Designing an antibody against a bacterial ABM domain protein

The target is a bacterial ABM domain-containing protein, possibly one domain of a longer chain. Its site is a largely helical surface bordered by strands and loops.

Target sequence: MLVRIVKMSFEPTKIEEFLANFETVKEKIRNFEGCNFLELYRDQNTTNIFFTYSYWNSEDDLNNYRHSDLFNSVWAKTKPMFNAKPEAWSVDKIASLK

Starting antibody Fv: VH: EVQLVQSGAEVKKPGSSVKVSCKASGGSSDSLNASWVRQAPGQGLEWMGGILLIFDETNYAQKFQGRVTITADESTSTAYMELSSLRSEDTAVYYCARPFEEDGPFKISWGQGTLVTVSS VL: NFMLTQPHSVSESPGKTVTISCTRSSGSIGRNDVYWYQQRPGSAPTTVIYRNNKRPSGVPDRFSGSIDSSSNSASLTISGLKTEDEADYYCQSYGNSPTELVFGGGTKLTVL

Predicted structure:
């Protein structure tokens, strides 16, 4: 199980456009082969900062997504909306508590 | 219609470095990554490394780890590959390969190649 | 990681059909999309097939690609061979990292 964390910082005037675009693609991403989980978070204080958390069966599954037309089209459309370079981490889940 | 134009041929001495550029022009010049592939005389295509531009995420072939540095300048639509500690076996044509979205699915475009000759 | 194996050379007469194989060493051939490139002497590679079986604009429909899971291989098929098809052909899949390209060893096509 691979956890993918992405941090994005948006131009404040682009946030509504980003959220509208996310609504159109979120199901396609969630249903991509090997994706088990997808959530979007927004920082409560610095409200132009957003995070996605996604779970993938393997790094190969994540990389198949990252080579896909879906990934390329989503990120090409989203990239002009950023006010800072996004950051991402691929991490192992070391512990999980209910 | 996207064209990838690479920097010109270079002759280098062993132990030196070379930096090859790859500029995208024409059509839509936005690209999500750039890969560098070399071809020694009479040999096949060998992947050296690449960069995923959105995250500045670089990946290098193990063979070149520590000698290759791949960077990009998005303002000029240019990717760069620098290979250090050159040896005679690094004599090759160096290609950039960059995907561009055209009418739906993206298409990989290749640069014209840059001959790097390493000789004493 | 995995390797892609191609025959070193193939030959066929003009007007005939040739198939170039690309066999994956580990994992399923269908796991990663397969690309095919044509390279003429002294020239850069050009894409003739992407995502297993799709042709870029400008590539003749006599070029086709396929996947065979039973032999764990991809194939490039060129029908109605022309002398201009004489070139080196490479298959390629994405590897374990986001930008990694895994190439086959290449196949020299001779049109006799």
């Amino acid at each position: 199980m691979l956890v993918r964390i992405v941090k994005m910082s948006f131009e404040p005037t682009k946030i509504e456009e980003f959220l509208a675009n996310f609504e159109t693609v979120k199901e396609k991403i969630r249903n991509f082969e090997g994706c088990n989980f997808l959530e979007l978070y927004r920082d409560q204080n610095t409200t132009n900062i957003f995070f996605t958390y996604s779970y993938w069966n393997s790094e190969d599954d994540l990389n198949n997504y990252r080579h896909s037309d879906l990934f390329n089209s989503v990120w090409a459309k989203t990239k002009p909306m950023f006010n800072a370079k996004p950051e991402a981490w691929s991490v192992d889940k070391i512990a999980s508590l209910k | 219609e996207v064209q990838l134009v690479q920097s010109g041929a270079e002759v280098k001495k062993p132990g030196s470095s070379v930096k090859v550029s790859c500029k995208a022009s024409g059509g839509s010049s936005d690209s999500l990554n750039a890969s560098w592939v070399r071809q020694a005389p009479g040999q096949g295509l060998e992947w050296m490394g690449g960069i995923l531009l959105i995250f500045d995420e670089t990946n290098y072939a193990q063979k070149f780890q520590g000698r290759v540095t791949i960077t990009a300048d998005e303002s000029t639509s240019t990717a760069y590959m620098e290979l250090s500690s050159l040896r005679s076996e690094d004599t090759a044509v160096y290609y950039c390969a960059r995907p561009f979205e055209e009418d739906g699915p993206f298409k990989i475009s290749w640069g014209q190649g840059t001959l790097v000759t390493v000789s004493s | 990681n995995f390797m892609l194996t191609q025959p070193h050379s193939v030959s066929e007469s003009p007007g005939k059909t040739v198939t170039i194989s690309c066999t994956r060493s580990s994992g399923s051939i269908g796991r990663n999309d397969v690309y095919w490139y044509q390279q003429r002497p002294g020239s850069a590679p050009t894409t003739v097939i992407y995502r297993n079986n799709k042709r870029p604009s400008g590539v003749p429909d006599r070029f086709s690609g396929s996947i065979d899971s039973s032999s764990n291989s991809a194939s490039l098929t060129i029908s109605g061979l022309k002398t201009e098809d004489e070139a080196d052909y490479y298959c390629q899949s994405y590897g374990n990292s986001p930008t990694e390209l895994v190439f086959g060893g290449g196949t020299k096509l001779t049109v006799l």

The structures and all effects on binding come from a model's predictions, not from measurement. Numbering is sequential along each chain. Antibody residues are marked heavy or light, and unmarked residues are the target's. Each variant is built from and compared with the template, the best design so far.

1. What does light P98→S do in CDR-L3? It is predicted to boost binding, and the variant becomes the template. Proline rests against N63 and R66 and makes a backbone hydrogen bond to H67. Serine keeps only that bond, and light R31 loses its bond to N64. These losses do not explain the gain, though replacing the rigid proline may let the loop settle more comfortably.

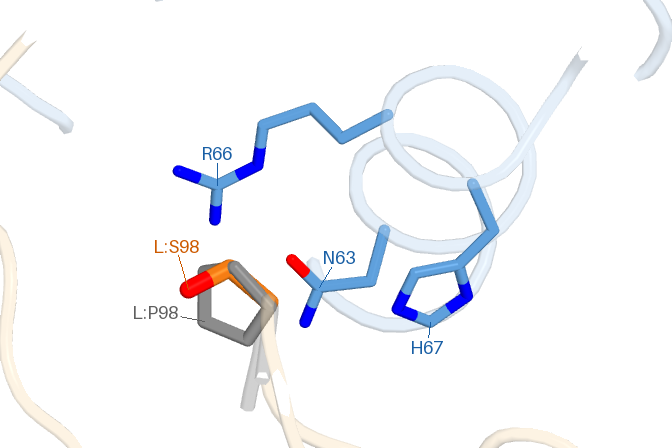
Light P98→S beside N63, R66 and H67, with the old side chain gray, the new one orange and target residues blue. The close-ups each come from a single predicted structure, whose polar contacts are dashed; a bond that most other predictions lack is treated as absent in the text.

2. How does light Y94→L fare in the same loop? By the model, this variant is far less likely to bind. Both side chains touch H67, while light S97 loses a backbone hydrogen bond to H67 and light R31 regains its bond to N64. A flat aromatic ring may fit the target's histidine better than branched leucine does.

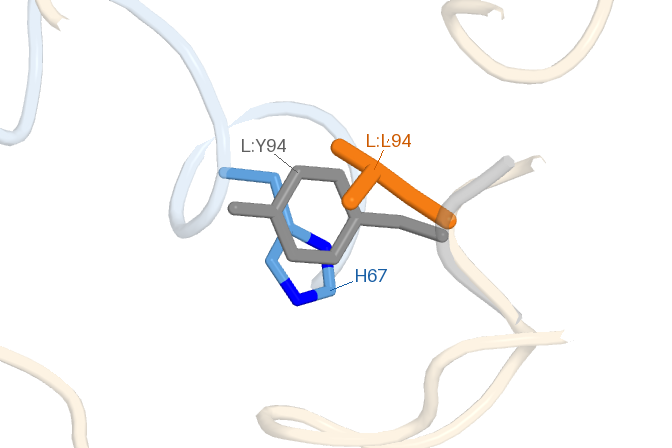
Light Y94→L beside H67.

3. What happens when heavy F106→W in CDR-H3 joins light R31→S in CDR-L1? Predicted binding diminishes sharply. Tryptophan reaches A76 and hydrogen-bonds to S73, but serine trades arginine's salt bridge with D61 for a backbone bond to N64. Light R51 and light S97 also lose bonds to H67. The missing charge may be costly, although the paired edits leave the cause open.

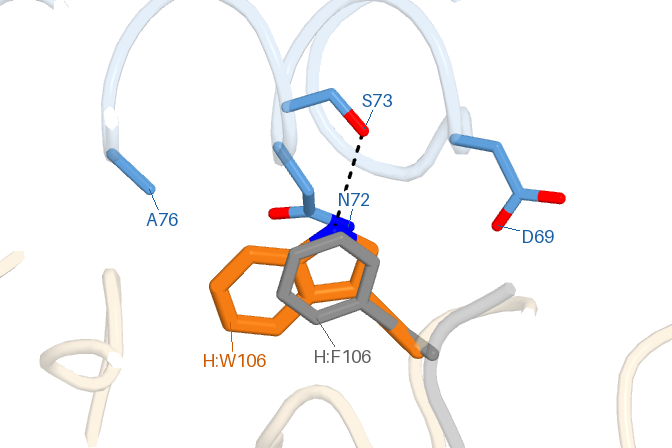
Heavy F106→W with D69, N72, S73 and A76.

4. And if heavy F106→W comes with heavy N33→H in CDR-H1? This pair is predicted to boost binding, and both edits enter the template. Histidine hydrogen-bonds to the backbone of R66, where asparagine has no steady contact. The larger tryptophan ring spreads over D69, N72, S73 and A76 and hydrogen-bonds to S73, while heavy L52 now meets F71. Either edit, or both, could be responsible.

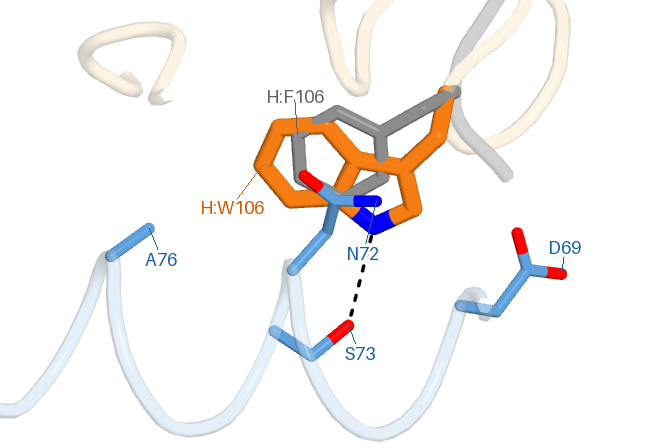
Heavy F106→W against D69, N72, S73 and A76.

5. What follows from combining heavy W106→F with light Y94→R? The model makes this variant less likely to bind. Phenylalanine makes a backbone bond to D69 but gives up A76 and the hydrogen bond to S73. Arginine lies against H67, as tyrosine does. Reduced coverage of the helix is a plausible cause, but so is the loss of the tyrosine ring.

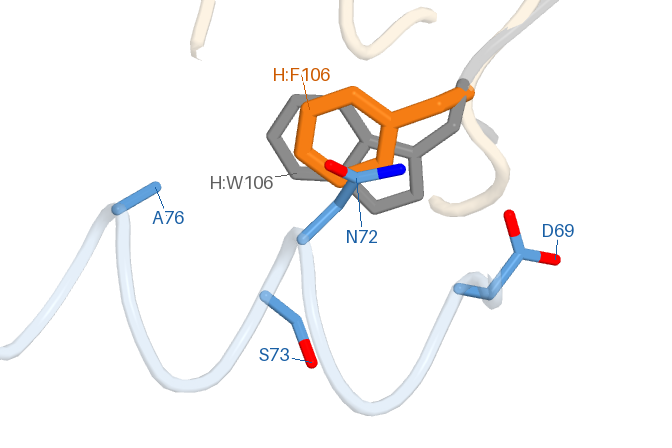
Heavy W106→F near D69, N72, S73 and A76.

6. Where does the reversal light S98→P lead in the present template? It is predicted to diminish binding, so serine stays. Both residues touch R66 and make a backbone bond to H67, yet with proline heavy L52 loses contact with F71. The preference for serine thus holds in two backgrounds, perhaps through loop shape more than direct contact.

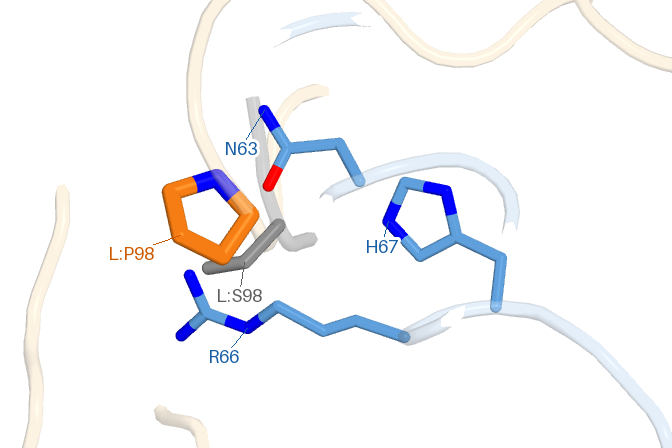
Light S98→P beside N63, R66 and H67.

7. What about heavy H33→Y together with heavy W106→F? Binding is predicted to diminish. Tyrosine leans on H67 but lacks histidine's bond to the R66 backbone, and phenylalanine covers only D69 and N72. Heavy L52 also leaves F71. A new salt bridge from heavy E57 to R4 apparently does not make up for these losses.

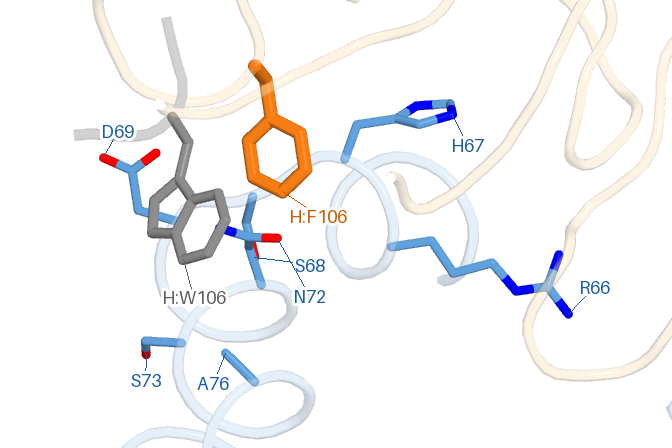
Heavy W106→F with target residues including D69, N72, S73 and A76.

8. How does the interface respond to heavy F55→E in CDR-H2? The variant is far less likely to bind, by the model. Phenylalanine nestles among V6, W75, P86, E87 and A88, whereas the glutamate variant cannot be placed reliably. Burying a negative charge in this largely nonpolar patch is probably unfavorable, as is losing the ring.

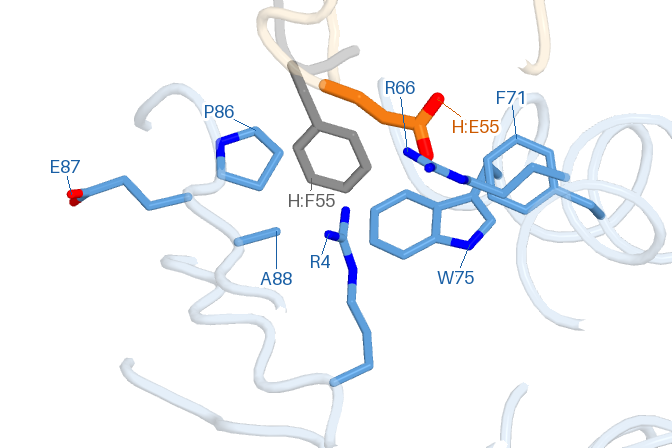
Heavy F55→E overlaid on the template's pose, near F71, W75, P86, E87 and A88.

9. What comes of heavy D30→T in CDR-H1 plus heavy F55→I? They are predicted to diminish binding greatly. Aspartate only grazes A76 and K79, while phenylalanine is well embedded, so suspicion falls on the isoleucine. However, the edits are not separated, and the modelled complex is too uncertain to show new contacts.

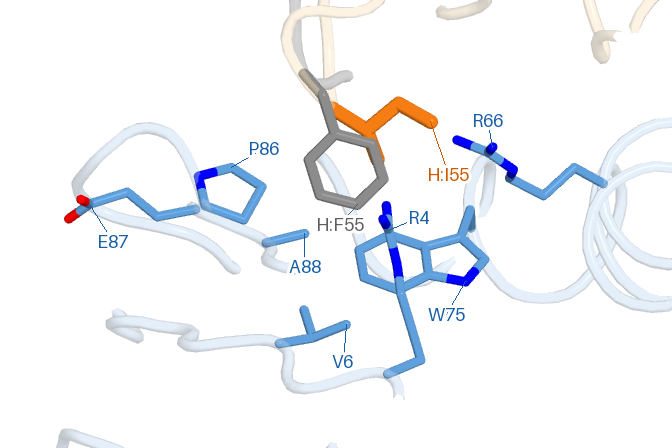
Heavy F55→I overlaid on the template's pose, near V6, W75, P86, E87 and A88.

10. What is the effect of heavy W106→H alone? By the model, binding becomes far less likely. Histidine contacts S68 and hydrogen-bonds to D69 and the H67 backbone, but it leaves N72, S73 and A76. Light R51 also loses its hold on H67 and S68. New polar bonds seem a poor substitute for a broad ring lying along the helix.

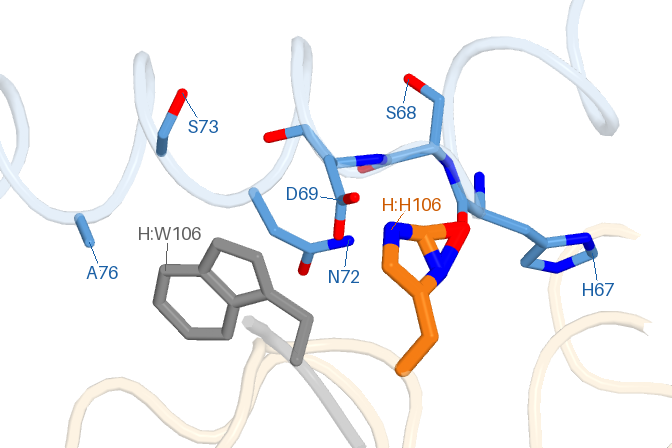
Heavy W106→H with H67, S68, D69, N72, S73 and A76.

11. How does heavy F55→L compare with the template? Predicted binding diminishes steeply, and no dependable arrangement of the complex emerges. Leucine is hydrophobic and fairly large, so nonpolar character alone seems insufficient. The patch around V6, W75 and P86 probably needs the flat shape and reach of phenylalanine.

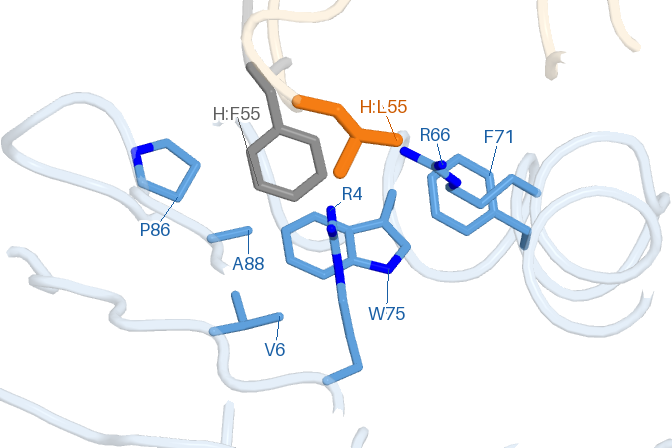
Heavy F55→L overlaid on the template's pose, near V6, F71, W75, P86 and A88.

12. And heavy F55→A? This variant is also much less likely to bind, by the model, and its position on the target is uncertain. Alanine adds neither charge nor awkward bulk, which suggests that the missing ring is the problem shared by the edits at this position.

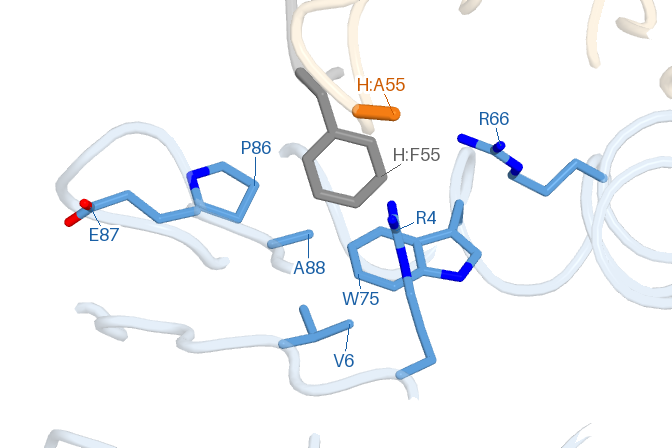
Heavy F55→A overlaid on the template's pose, near V6, W75, P86, E87 and A88.

13. What does heavy I54→V do next door? Predicted binding is essentially unchanged, and the template keeps isoleucine. The shorter valine retains W75 and P86 but no longer reaches K79 or F82, and heavy F55 slips off E87. Those lost contacts appear to matter little.

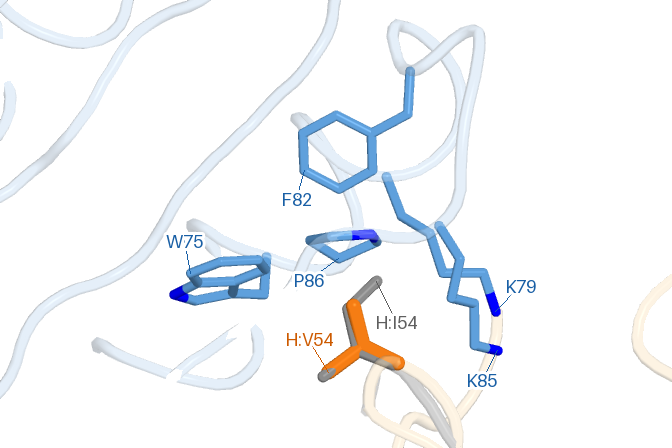
Heavy I54→V among W75, K79, F82, K85 and P86.

14. How does light T99→N play out in CDR-L3? The model finds the variant more likely to bind, and it becomes the template. Both residues merely brush H67, so local contacts do not explain the gain. The effect may be indirect, since heavy H33 now settles against R66 and H67, and heavy E57 forms a salt bridge with R4.

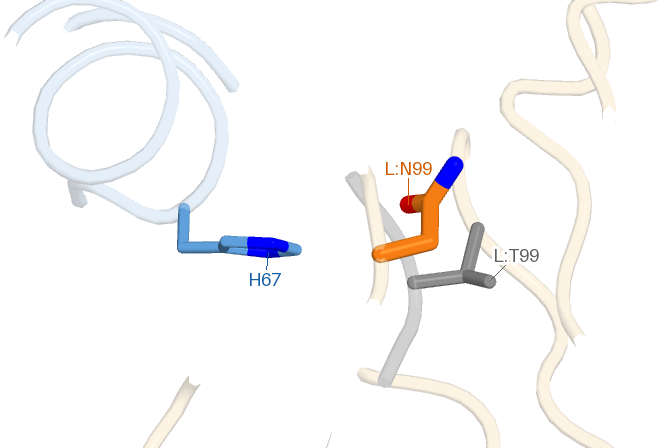
Light T99→N beside H67.

15. What results from heavy W106→Y with light Y94→K? Together they are predicted to diminish binding greatly. Tyrosine keeps only N72 of tryptophan's partners. Lysine still touches H67 and adds a hydrogen bond to N64, while light N96 parts from D60. Either edit could contribute, given the earlier results at these positions.

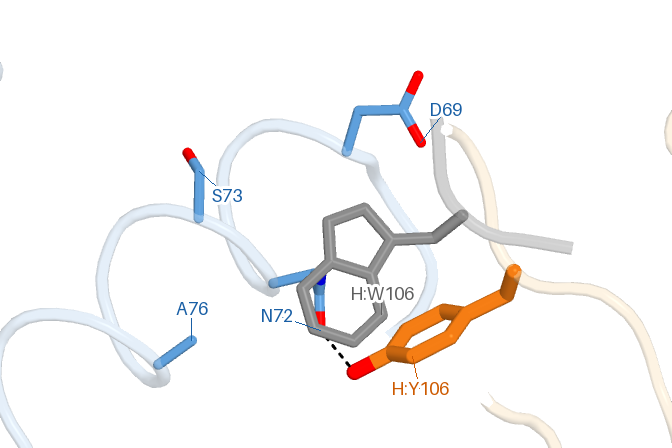
Heavy W106→Y with D69, N72, S73 and A76.

The best design carries heavy N33→H, heavy F106→W, light P98→S and light T99→N. By the model, it is far more likely to bind than the starting antibody, and its interface is predicted with confidence.

Final sequence: VH: EVQLVQSGAEVKKPGSSVKVSCKASGGSSDSLHASWVRQAPGQGLEWMGGILLIFDETNYAQKFQGRVTITADESTSTAYMELSSLRSEDTAVYYCARPFEEDGPWKISWGQGTLVTVSS VL: NFMLTQPHSVSESPGKTVTISCTRSSGSIGRNDVYWYQQRPGSAPTTVIYRNNKRPSGVPDRFSGSIDSSSNSASLTISGLKTEDEADYYCQSYGNSSNELVFGGGTKLTVL

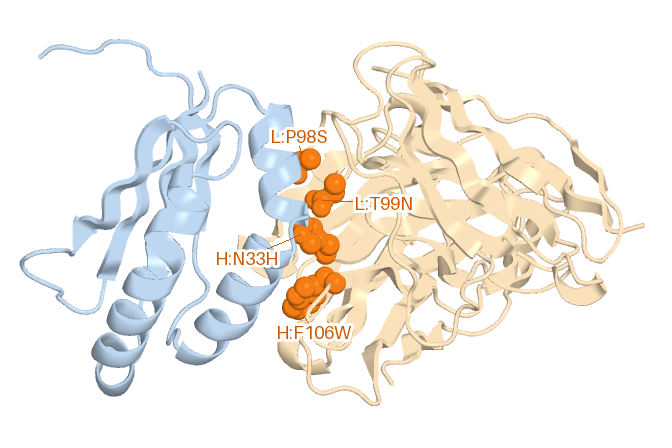
The final complex, with the target pale blue, the antibody pale orange and side chains that differ from the start as orange spheres.

The predictions favor two aromatic anchors: phenylalanine at heavy 55, in the patch around V6, W75 and P86, and tryptophan at heavy 106, along the helix from D69 to A76. Near R66 and H67 they favor tyrosine at light 94, serine over proline at light 98, and asparagine over threonine at light 99. Histidine at heavy 33 bonds to the target's backbone, though its contribution is never isolated, and heavy 54 accepts isoleucine or valine.

Complementary charges surround these positions in the modelled complex: heavy D30, D56, E57 and E74 face the target's basic residues, while light R31 pairs with the target's D60 and D61. The predictions argue against replacing heavy F55 with an aliphatic or acidic residue, shrinking the ring at heavy 106, or giving up the ring at light 94.